Designing a minibinder against a Kiloniellaceae acyl dehydratase

The target, an acyl dehydratase from Kiloniellaceae: MHSKYLDEFEAGQAYTTAKASLSEGQILDFAMMYDPQHMHIDHQAAETGPFGGVIASGFQTLSLSFRLFYDLGLIRQTNIIGVGMDELRWTAPVYPKDALQVMARVTEVRPSASKPDRGTLKWYLETINHKGDMVMHVDLIMILRRDPSQA

The starting binder, 90 residues long: MNKKLKKRIYEFLEKNESAREKYRELHRRIALEKENDYRKIAEEVVKIFSEDGLDVDVDDIEKLIKEYDDAFGYGDVQPISISQLEHLAS

Modelled complex:
Amino acid sequence: MHSKYLDEFEAGQAYTTAKASLSEGQILDFAMMYDPQHMHIDHQAAETGPFGGVIASGFQTLSLSFRLFYDLGLIRQTNIIGVGMDELRWTAPVYPKDALQVMARVTEVRPSASKPDRGTLKWYLETINHKGDMVMHVDLIMILRRDPSQA
Amino acid sequence: MNKKLKKRIYEFLEKNESAREKYRELHRRIALEKENDYRKIAEEVVKIFSEDGLDVDVDDIEKLIKEYDDAFGYGDVQPISISQLEHLAS
């Protein structure tokens, strides 16, 4: 399937991803490797703490959120490079078995002034759980190819 | 600590779709606007609950928000999420 070129996006377009959950094992493995804070790897400490149980690292939530977004298939062959992220916030804890879903909205489409074959695409991403809590939001910035037949 | 209050709030939100929707929108709005006035947030929560028949003391709501604020935002304030209420009420 063909990904969308920059020219096929417009500010205000919105998409909703499939849902996915993390197991306890996935949360512990990520924490042991990347984020060993006690609320992510120590069931006893986490159960008596402010979260009432082990929660996923925010970095893992971000990674899963991008995976869900990427699986929409919109940018697979047209993304040149990710530039960065802005306004990343983790706004609620993510527990084992929580079903996460991403709502993605195009916020800016800007053809390059100097390179006619590409431009900037910006997204607002919001991750929600099955209770409807927003668990994070982030702005994504990427460079996409333009349609070569119209550049 | 105030486990009975958390359970009461959680059960109310599970039964009351209108209150649940207002609470989710409040949580989302506060996060996006980066509101950090504990008392203001607590007053909005109490108003939402009262509109659908749950009367709670604003001082108790403010205390609940303060107890868990540092968990997410170094200076950013948030009301407790519904999923977190579930885990703390059990």

The site consists mostly of target loops, which present nonpolar surfaces at Pro50, Phe51, Tyr95 and Met134 and charges at Glu87, Arg89, Lys131 and Asp133. Target strands add Tyr124, Glu126, Asn129 and His137. All structures and binding outcomes here come from computation, and none is measured. Below, residues belong to the binder unless assigned to the target.

1. In helix 5, Ile82 contacts target Lys131 and Asp133, Glu86 pairs with that lysine, and His87 rests on target Tyr95. What do I82V, E86R and H87N do? They are predicted to diminish binding. The candidate cannot be placed reliably, but arginine at 86 would plausibly repel the lysine.

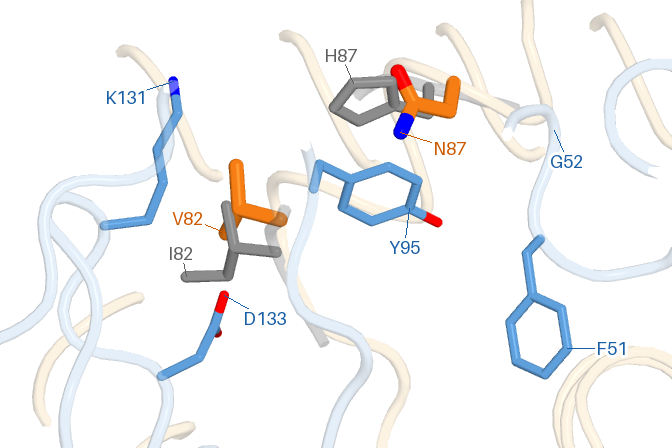
H87N and I82V are overlaid on the earlier pose near target Tyr95, Lys131 and Asp133, with old side chains gray, new ones orange and target residues blue. Only one of the repeated predictions is pictured each time, with dashes for its possible hydrogen bonds; the description keeps to bonds found in a majority of the models.

2. Loop residue Ser81 lies against target Asp133, while Gln84 in helix 5 hydrogen-bonds to the backbone of target Pro50 and touches target Pro93. How do S81N and Q84Y fare? Predicted affinity decreases. No dependable binding geometry emerges, and the larger side chains may be hard to accommodate.

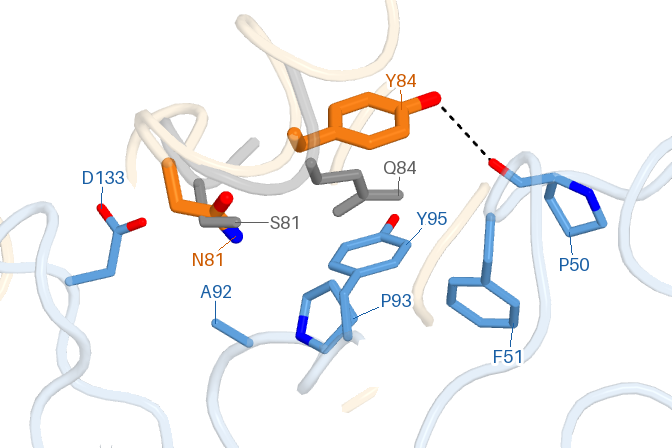
Q84Y and S81N are shown with target Pro50, Pro93 and Asp133.

3. Phe72 in helix 4 leans on target Phe51, and Gln84 meets target Pro50 and Pro93. What follows from F72S and Q84T? Predicted affinity increases, and both changes carry forward. Ser72 touches target Pro50 and Phe51, and Thr84 hydrogen-bonds to target Tyr95. Tyr68 and Tyr74 now reach target Phe51, suggesting that removing a bulky ring lets its neighbors settle in.

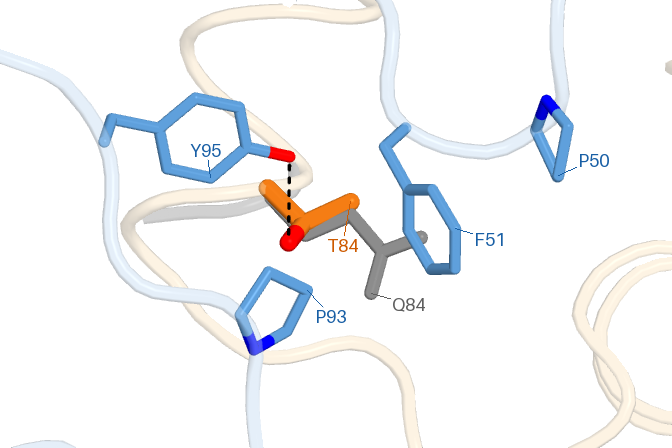
Q84T is shown with target Pro50, Pro93 and Tyr95.

4. Ala31 in helix 2 touches target Thr91, loop residue Lys34 pairs with target Glu87 near target Arg89, and Ile82 contacts target Lys131 and Asp133. What happens with A31D, K34R and I82M? The set is predicted to diminish binding. Its contacts are uncertain, though burying a charge at 31 could be costly.

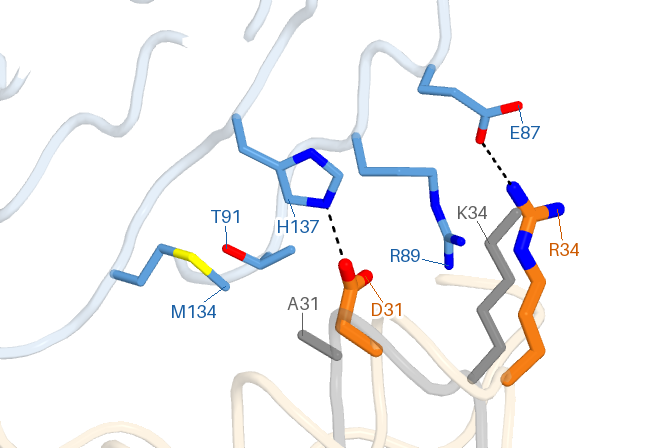
A31D and K34R appear beside target Glu87, Arg89 and Thr91.

5. Tyr10 in helix 1 hydrogen-bonds to target Lys131, and Ser72 sits against target Pro50 and Phe51. What do Y10F and S72D bring? Predicted affinity decreases, although Ser83 gains hydrogen bonds to target Asn129 and Asp133. Phe10, lacking the hydroxyl, only grazes the lysine. Asp72 makes no lasting contact, perhaps because a charge suits this nonpolar patch poorly.

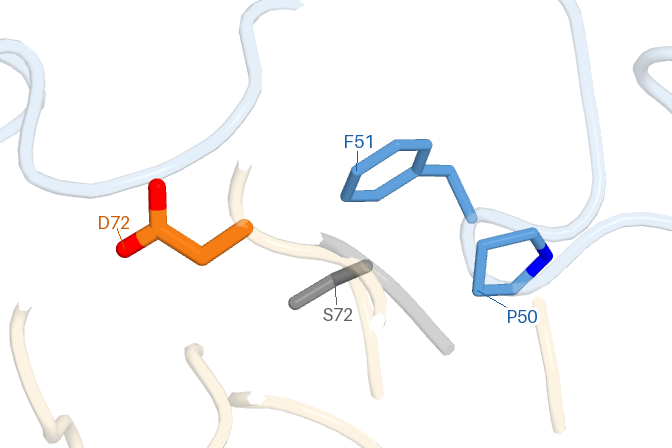
S72D appears beside target Pro50 and Phe51.

6. In helix 5, Ser83 touches target Tyr95 and makes a backbone hydrogen bond to target Asp133, while Glu86 pairs with target Lys131. How do S83G and E86N compare? They are predicted to diminish binding. Gly83 keeps only the backbone bond, and neutral Asn86 cannot form the salt bridge, so either loss could contribute.

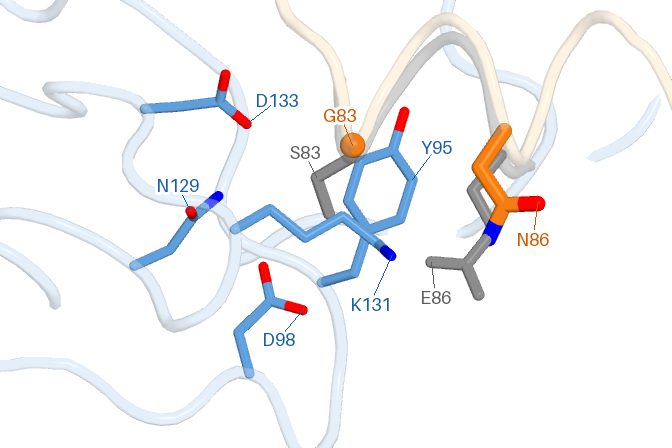
S83G and E86N are drawn with target Tyr95, Lys131 and Asp133.

7. Glu14 (helix 1) pairs with target Lys131, Leu32 (helix 2) meets target Met134 and His137, and Ala71 (helix 4) touches target Pro50. What comes of E14D, L32F and A71S? Predicted affinity decreases sharply. With no trustworthy pose, a shortened reach at 14 and crowding at 32 are only possibilities.

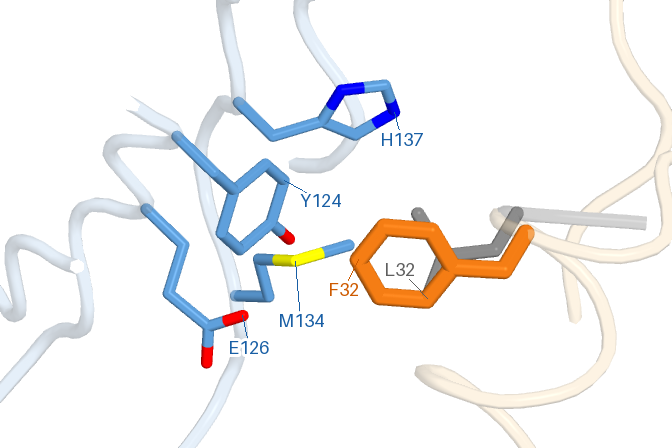
L32F is drawn with target Tyr124, Met134 and His137.

8. Lys6 in helix 1 has no stable target contact, while His27 in helix 2 touches target Thr91 and hydrogen-bonds to its backbone. What do K6I and H27Q do? They are predicted to boost binding and join the best design so far. Ile6 stays off the interface, Gln27 hydrogen-bonds to target Asp133, Ile82 packs against that aspartate, and Ser83 bonds to target Asn129. A closer fit around this target loop is the likely reason.

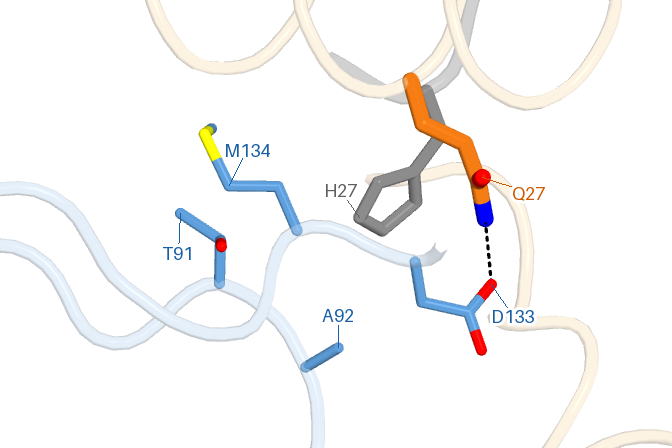
H27Q is shown with target Thr91, Asp133 and Met134.

9. Arg28 in helix 2 pairs with target Glu126 and lies on target Met134, Ala31 touches target Thr91, and Ser81 touches target Asp133. How do R28E, A31R and S81Q fare? Predicted affinity decreases greatly. The placement is unreliable, but Glu28 would probably repel the target glutamate, and Arg31 may lack room.

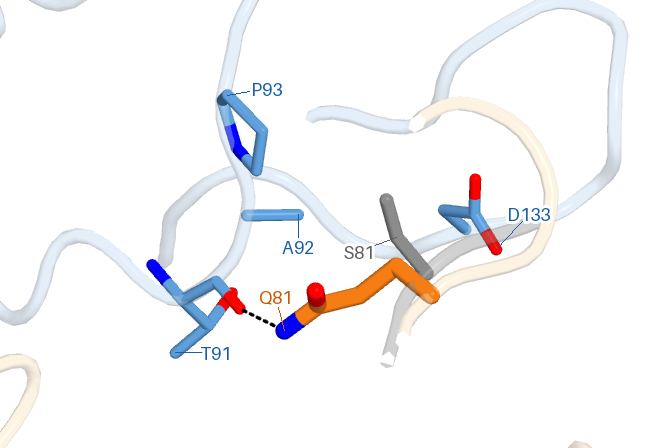
S81Q is shown with target Ala92, Pro93 and Asp133.

10. Lys34 pairs with target Glu87, Ser72 meets target Pro50 and Phe51, and Thr84 hydrogen-bonds to target Tyr95. What follows from K34D, S72F and T84G? They are predicted to diminish binding strongly. Phe72 still touches target Phe51, but Asp34 loses the salt bridge and Gly84 the hydrogen bond, which probably outweighs new packing on target Pro50 by Met1 and Leu88.

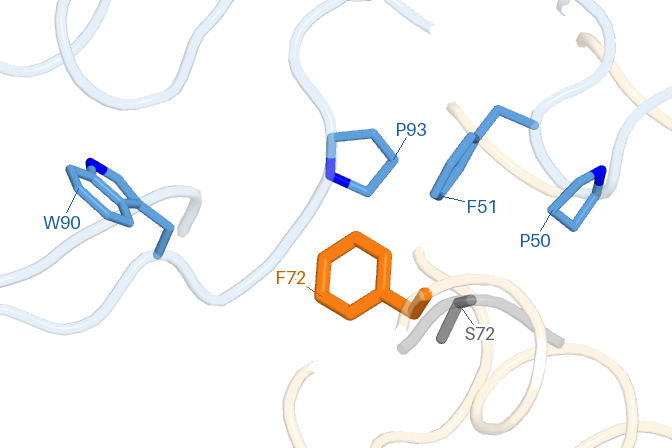
S72F appears beside target Pro50, Phe51 and Trp90.

11. Lys47 (helix 3), Ile65 (helix 4) and Pro79 (a loop) make no persistent target contact. What happens with K47E, I65V and P79L? Predicted affinity increases greatly, and this candidate becomes the best design so far. None of the new side chains engages the target steadily. Met1 gains contact with target Pro50, Leu32 packs against target Met134, and Gln27 bonds to that methionine's backbone, while Leu32, Ser72 and Tyr74 shed other contacts. These shifts do not clearly explain the gain, which may arise within the binder's own fold.

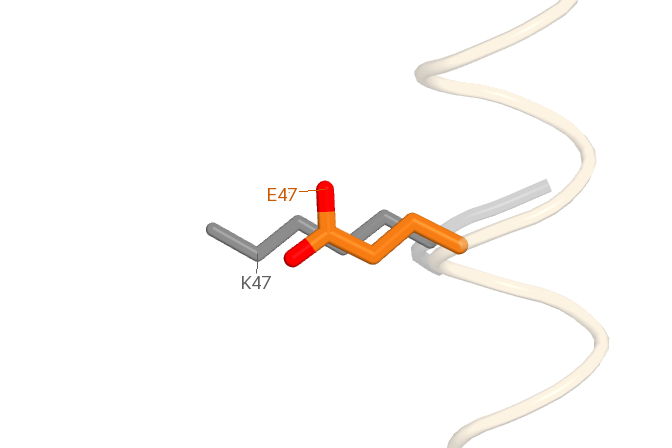
K47E is shown, with no target residue close enough to draw.

12. Ala31 rests on target Thr91 and Ala71 on target Pro50. What do A31G and A71I bring? Predicted affinity decreases steeply. Gly31 hardly reaches the target, and although Ile71 still touches target Pro50, Met1 no longer does. Glycine removes a packing methyl group and may also loosen helix 2.

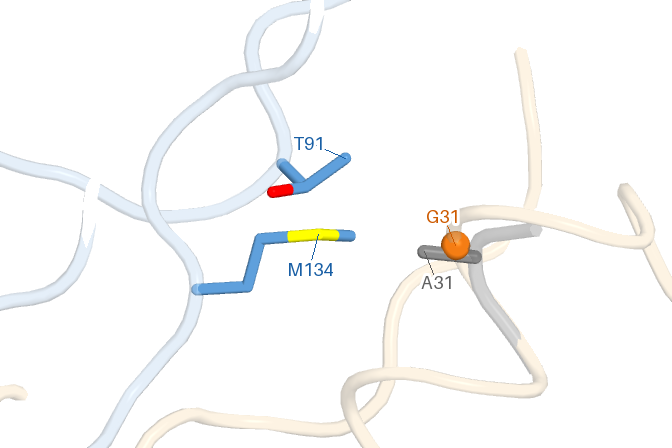
A31G appears beside target Thr91 and Met134.

13. Met1, in the N-terminal loop, touches target Pro50, and Ser72 touches target Phe51. How do M1L and S72N compare? They are predicted to diminish binding substantially. Asn72 keeps its contact, but Leu1 only brushes the proline, and Lys34 loses its salt bridge to target Glu87. The binder may shift, though the contacts hardly account for so large a drop.

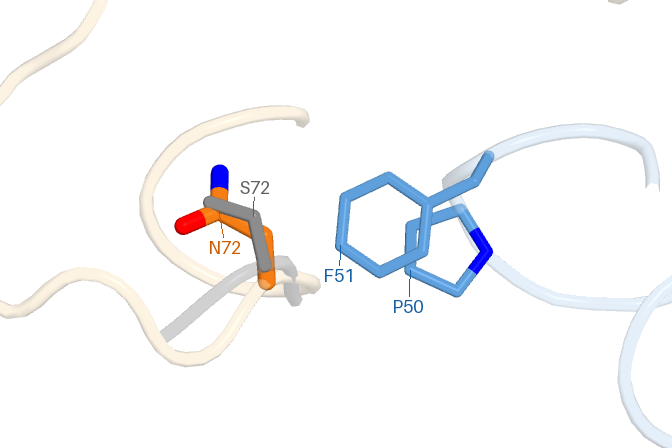
S72N is drawn with target Pro50 and Phe51.

14. Tyr10 hydrogen-bonds to target Lys131, Leu32 meets target Met134 and His137, and Ala71 touches target Pro50. What comes of Y10M, L32H and A71Q? Predicted affinity decreases. His32 and Gln71 retain the packing, and His32 adds a hydrogen bond to target Tyr124. However, Met10 lets go of the lysine and Leu88 leaves target Phe51, losses that may outweigh the new bond.

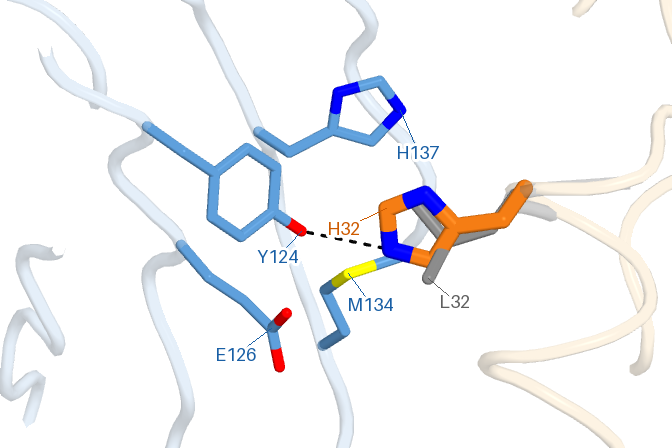
L32H is drawn with target Tyr124, Met134 and His137.

15. Ala31 and loop residue Gln78 touch target Thr91, while Ser83 rests on target Tyr95 and hydrogen-bonds to target Asn129 and Asp133. What do A31G, Q78E and S83D do? They are predicted to diminish binding. Glu78 keeps its contact, but Gly31 scarcely touches anything. Asp83 gives up serine's side-chain hydrogen bonds and sits near target Asp98, which probably repels it.

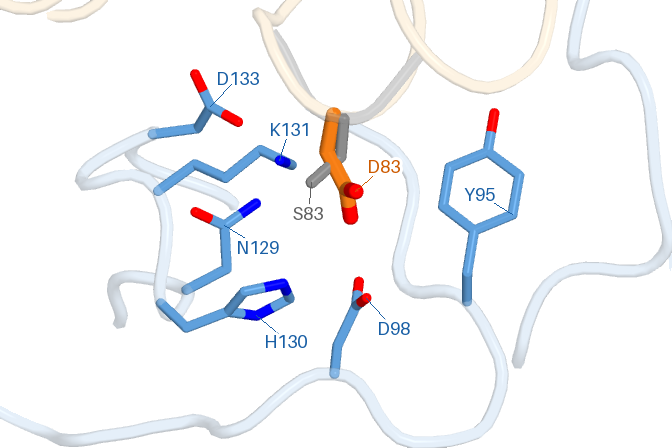
S83D is shown with target Asp98, Asn129 and Asp133.

16. Ser81 touches target Asp133, Ser83 bonds to target Asn129 and Asp133, and Glu86 pairs with target Lys131. How do S81T, S83R and E86K fare? Predicted affinity decreases sharply. Thr81 holds its contact and Arg83 forms a salt bridge with target Asp98, but serine's hydrogen bonds vanish, Lys86 disengages, and Ile82 loses its hold. The new charge pair apparently cannot replace that network.

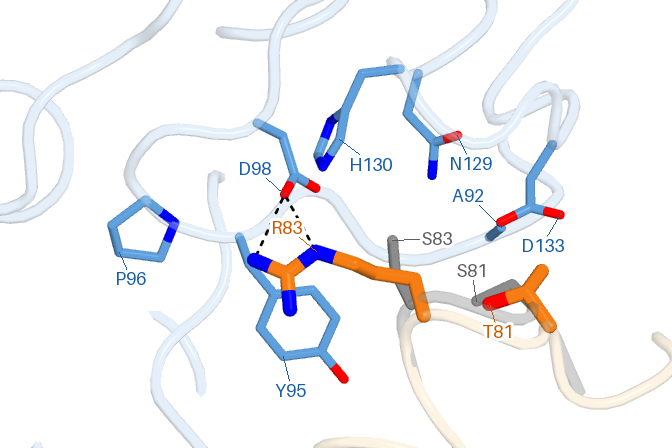
S83R and S81T appear beside target Tyr95, Asp98 and Asp133.

17. Loop residue Tyr74 nestles among target Phe51, Trp90, Thr91 and Ala92, and Ser81 touches target Asp133. What follows from Y74S and S81N? The pair is predicted to diminish binding greatly. Ser74 has no lasting target contact. Asn81 hydrogen-bonds to target Asp133, and Gln27 and Gln78 gain bonds to the target backbone, but these seem a poor substitute for the ring's broad packing.

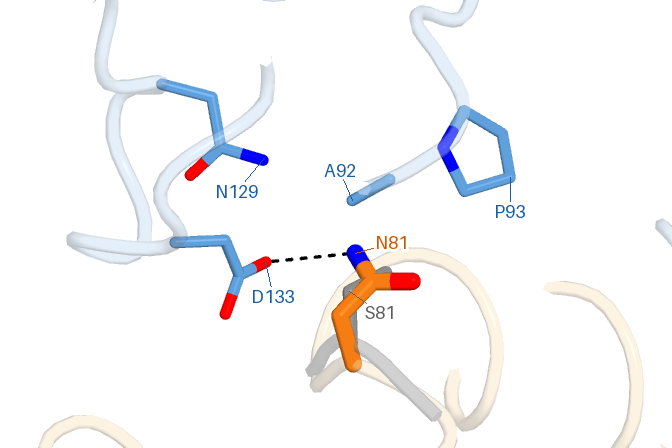
S81N is drawn with target Ala92, Pro93 and Asp133.

18. Arg24 in helix 2 hydrogen-bonds to the backbone of target Lys131 and lies on target Gly132, while Ser72 touches target Phe51. What happens with R24W and S72Q? Predicted affinity decreases. Both new residues preserve those contacts, but Gln27 and Leu32 lose their links to target Met134, with Gln27 turning to target Asp133. The added bulk may displace helix 2.

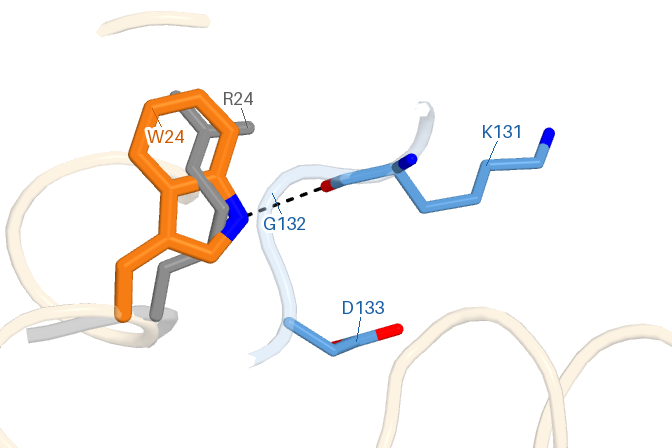
R24W is shown with target Lys131, Gly132 and Asp133.

The best design overall is candidate 11, which carries K6I, H27Q, K47E, I65V, F72S, P79L and Q84T. Its predicted affinity is far above that of the start, and its interface is modelled with confidence.

Its sequence: MNKKLIKRIYEFLEKNESAREKYRELQRRIALEKENDYRKIAEEVVEIFSEDGLDVDVDDIEKLVKEYDDASGYGDVQLISISTLEHLAS

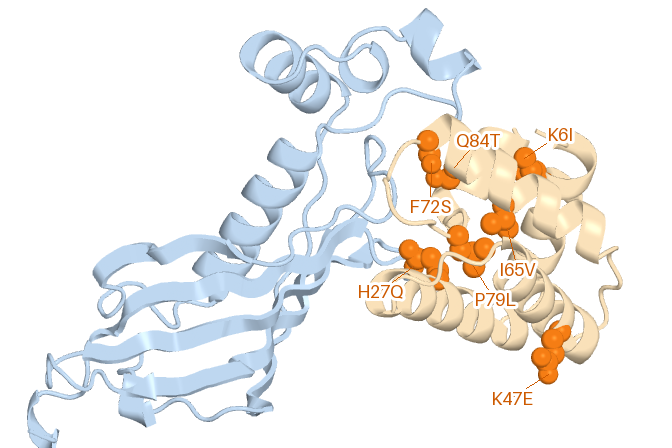
The final complex shows the target in pale blue, the binder in pale orange, and side chains that differ from the start as orange spheres.

Every candidate combines changes, so the preferences of individual positions are inferences. Around target Pro50 and Phe51, the predictions favor aromatic Tyr68 and Tyr74, small Ala71 and Ser72, and nonpolar Met1 and Leu88. Around target Lys131, they favor acidic Glu14 and Glu86 with the hydroxyl of Tyr10. Nearby, compact Ser81, Ser83 and Thr84 join Ile82 in fitting against target Tyr95, Asn129 and Asp133. Along helix 2 and the loop after it, the favored pattern is small Ala31 on target Thr91, Gln27 and Leu32 at target Met134, and positive Arg28 and Lys34 facing target Glu126 and Glu87.

The predictions disfavor reversing those salt-bridging charges, enlarging the small residues at 31, 71, 72, 81 and 83, replacing contacting side chains with glycine, and giving up the ring at 74.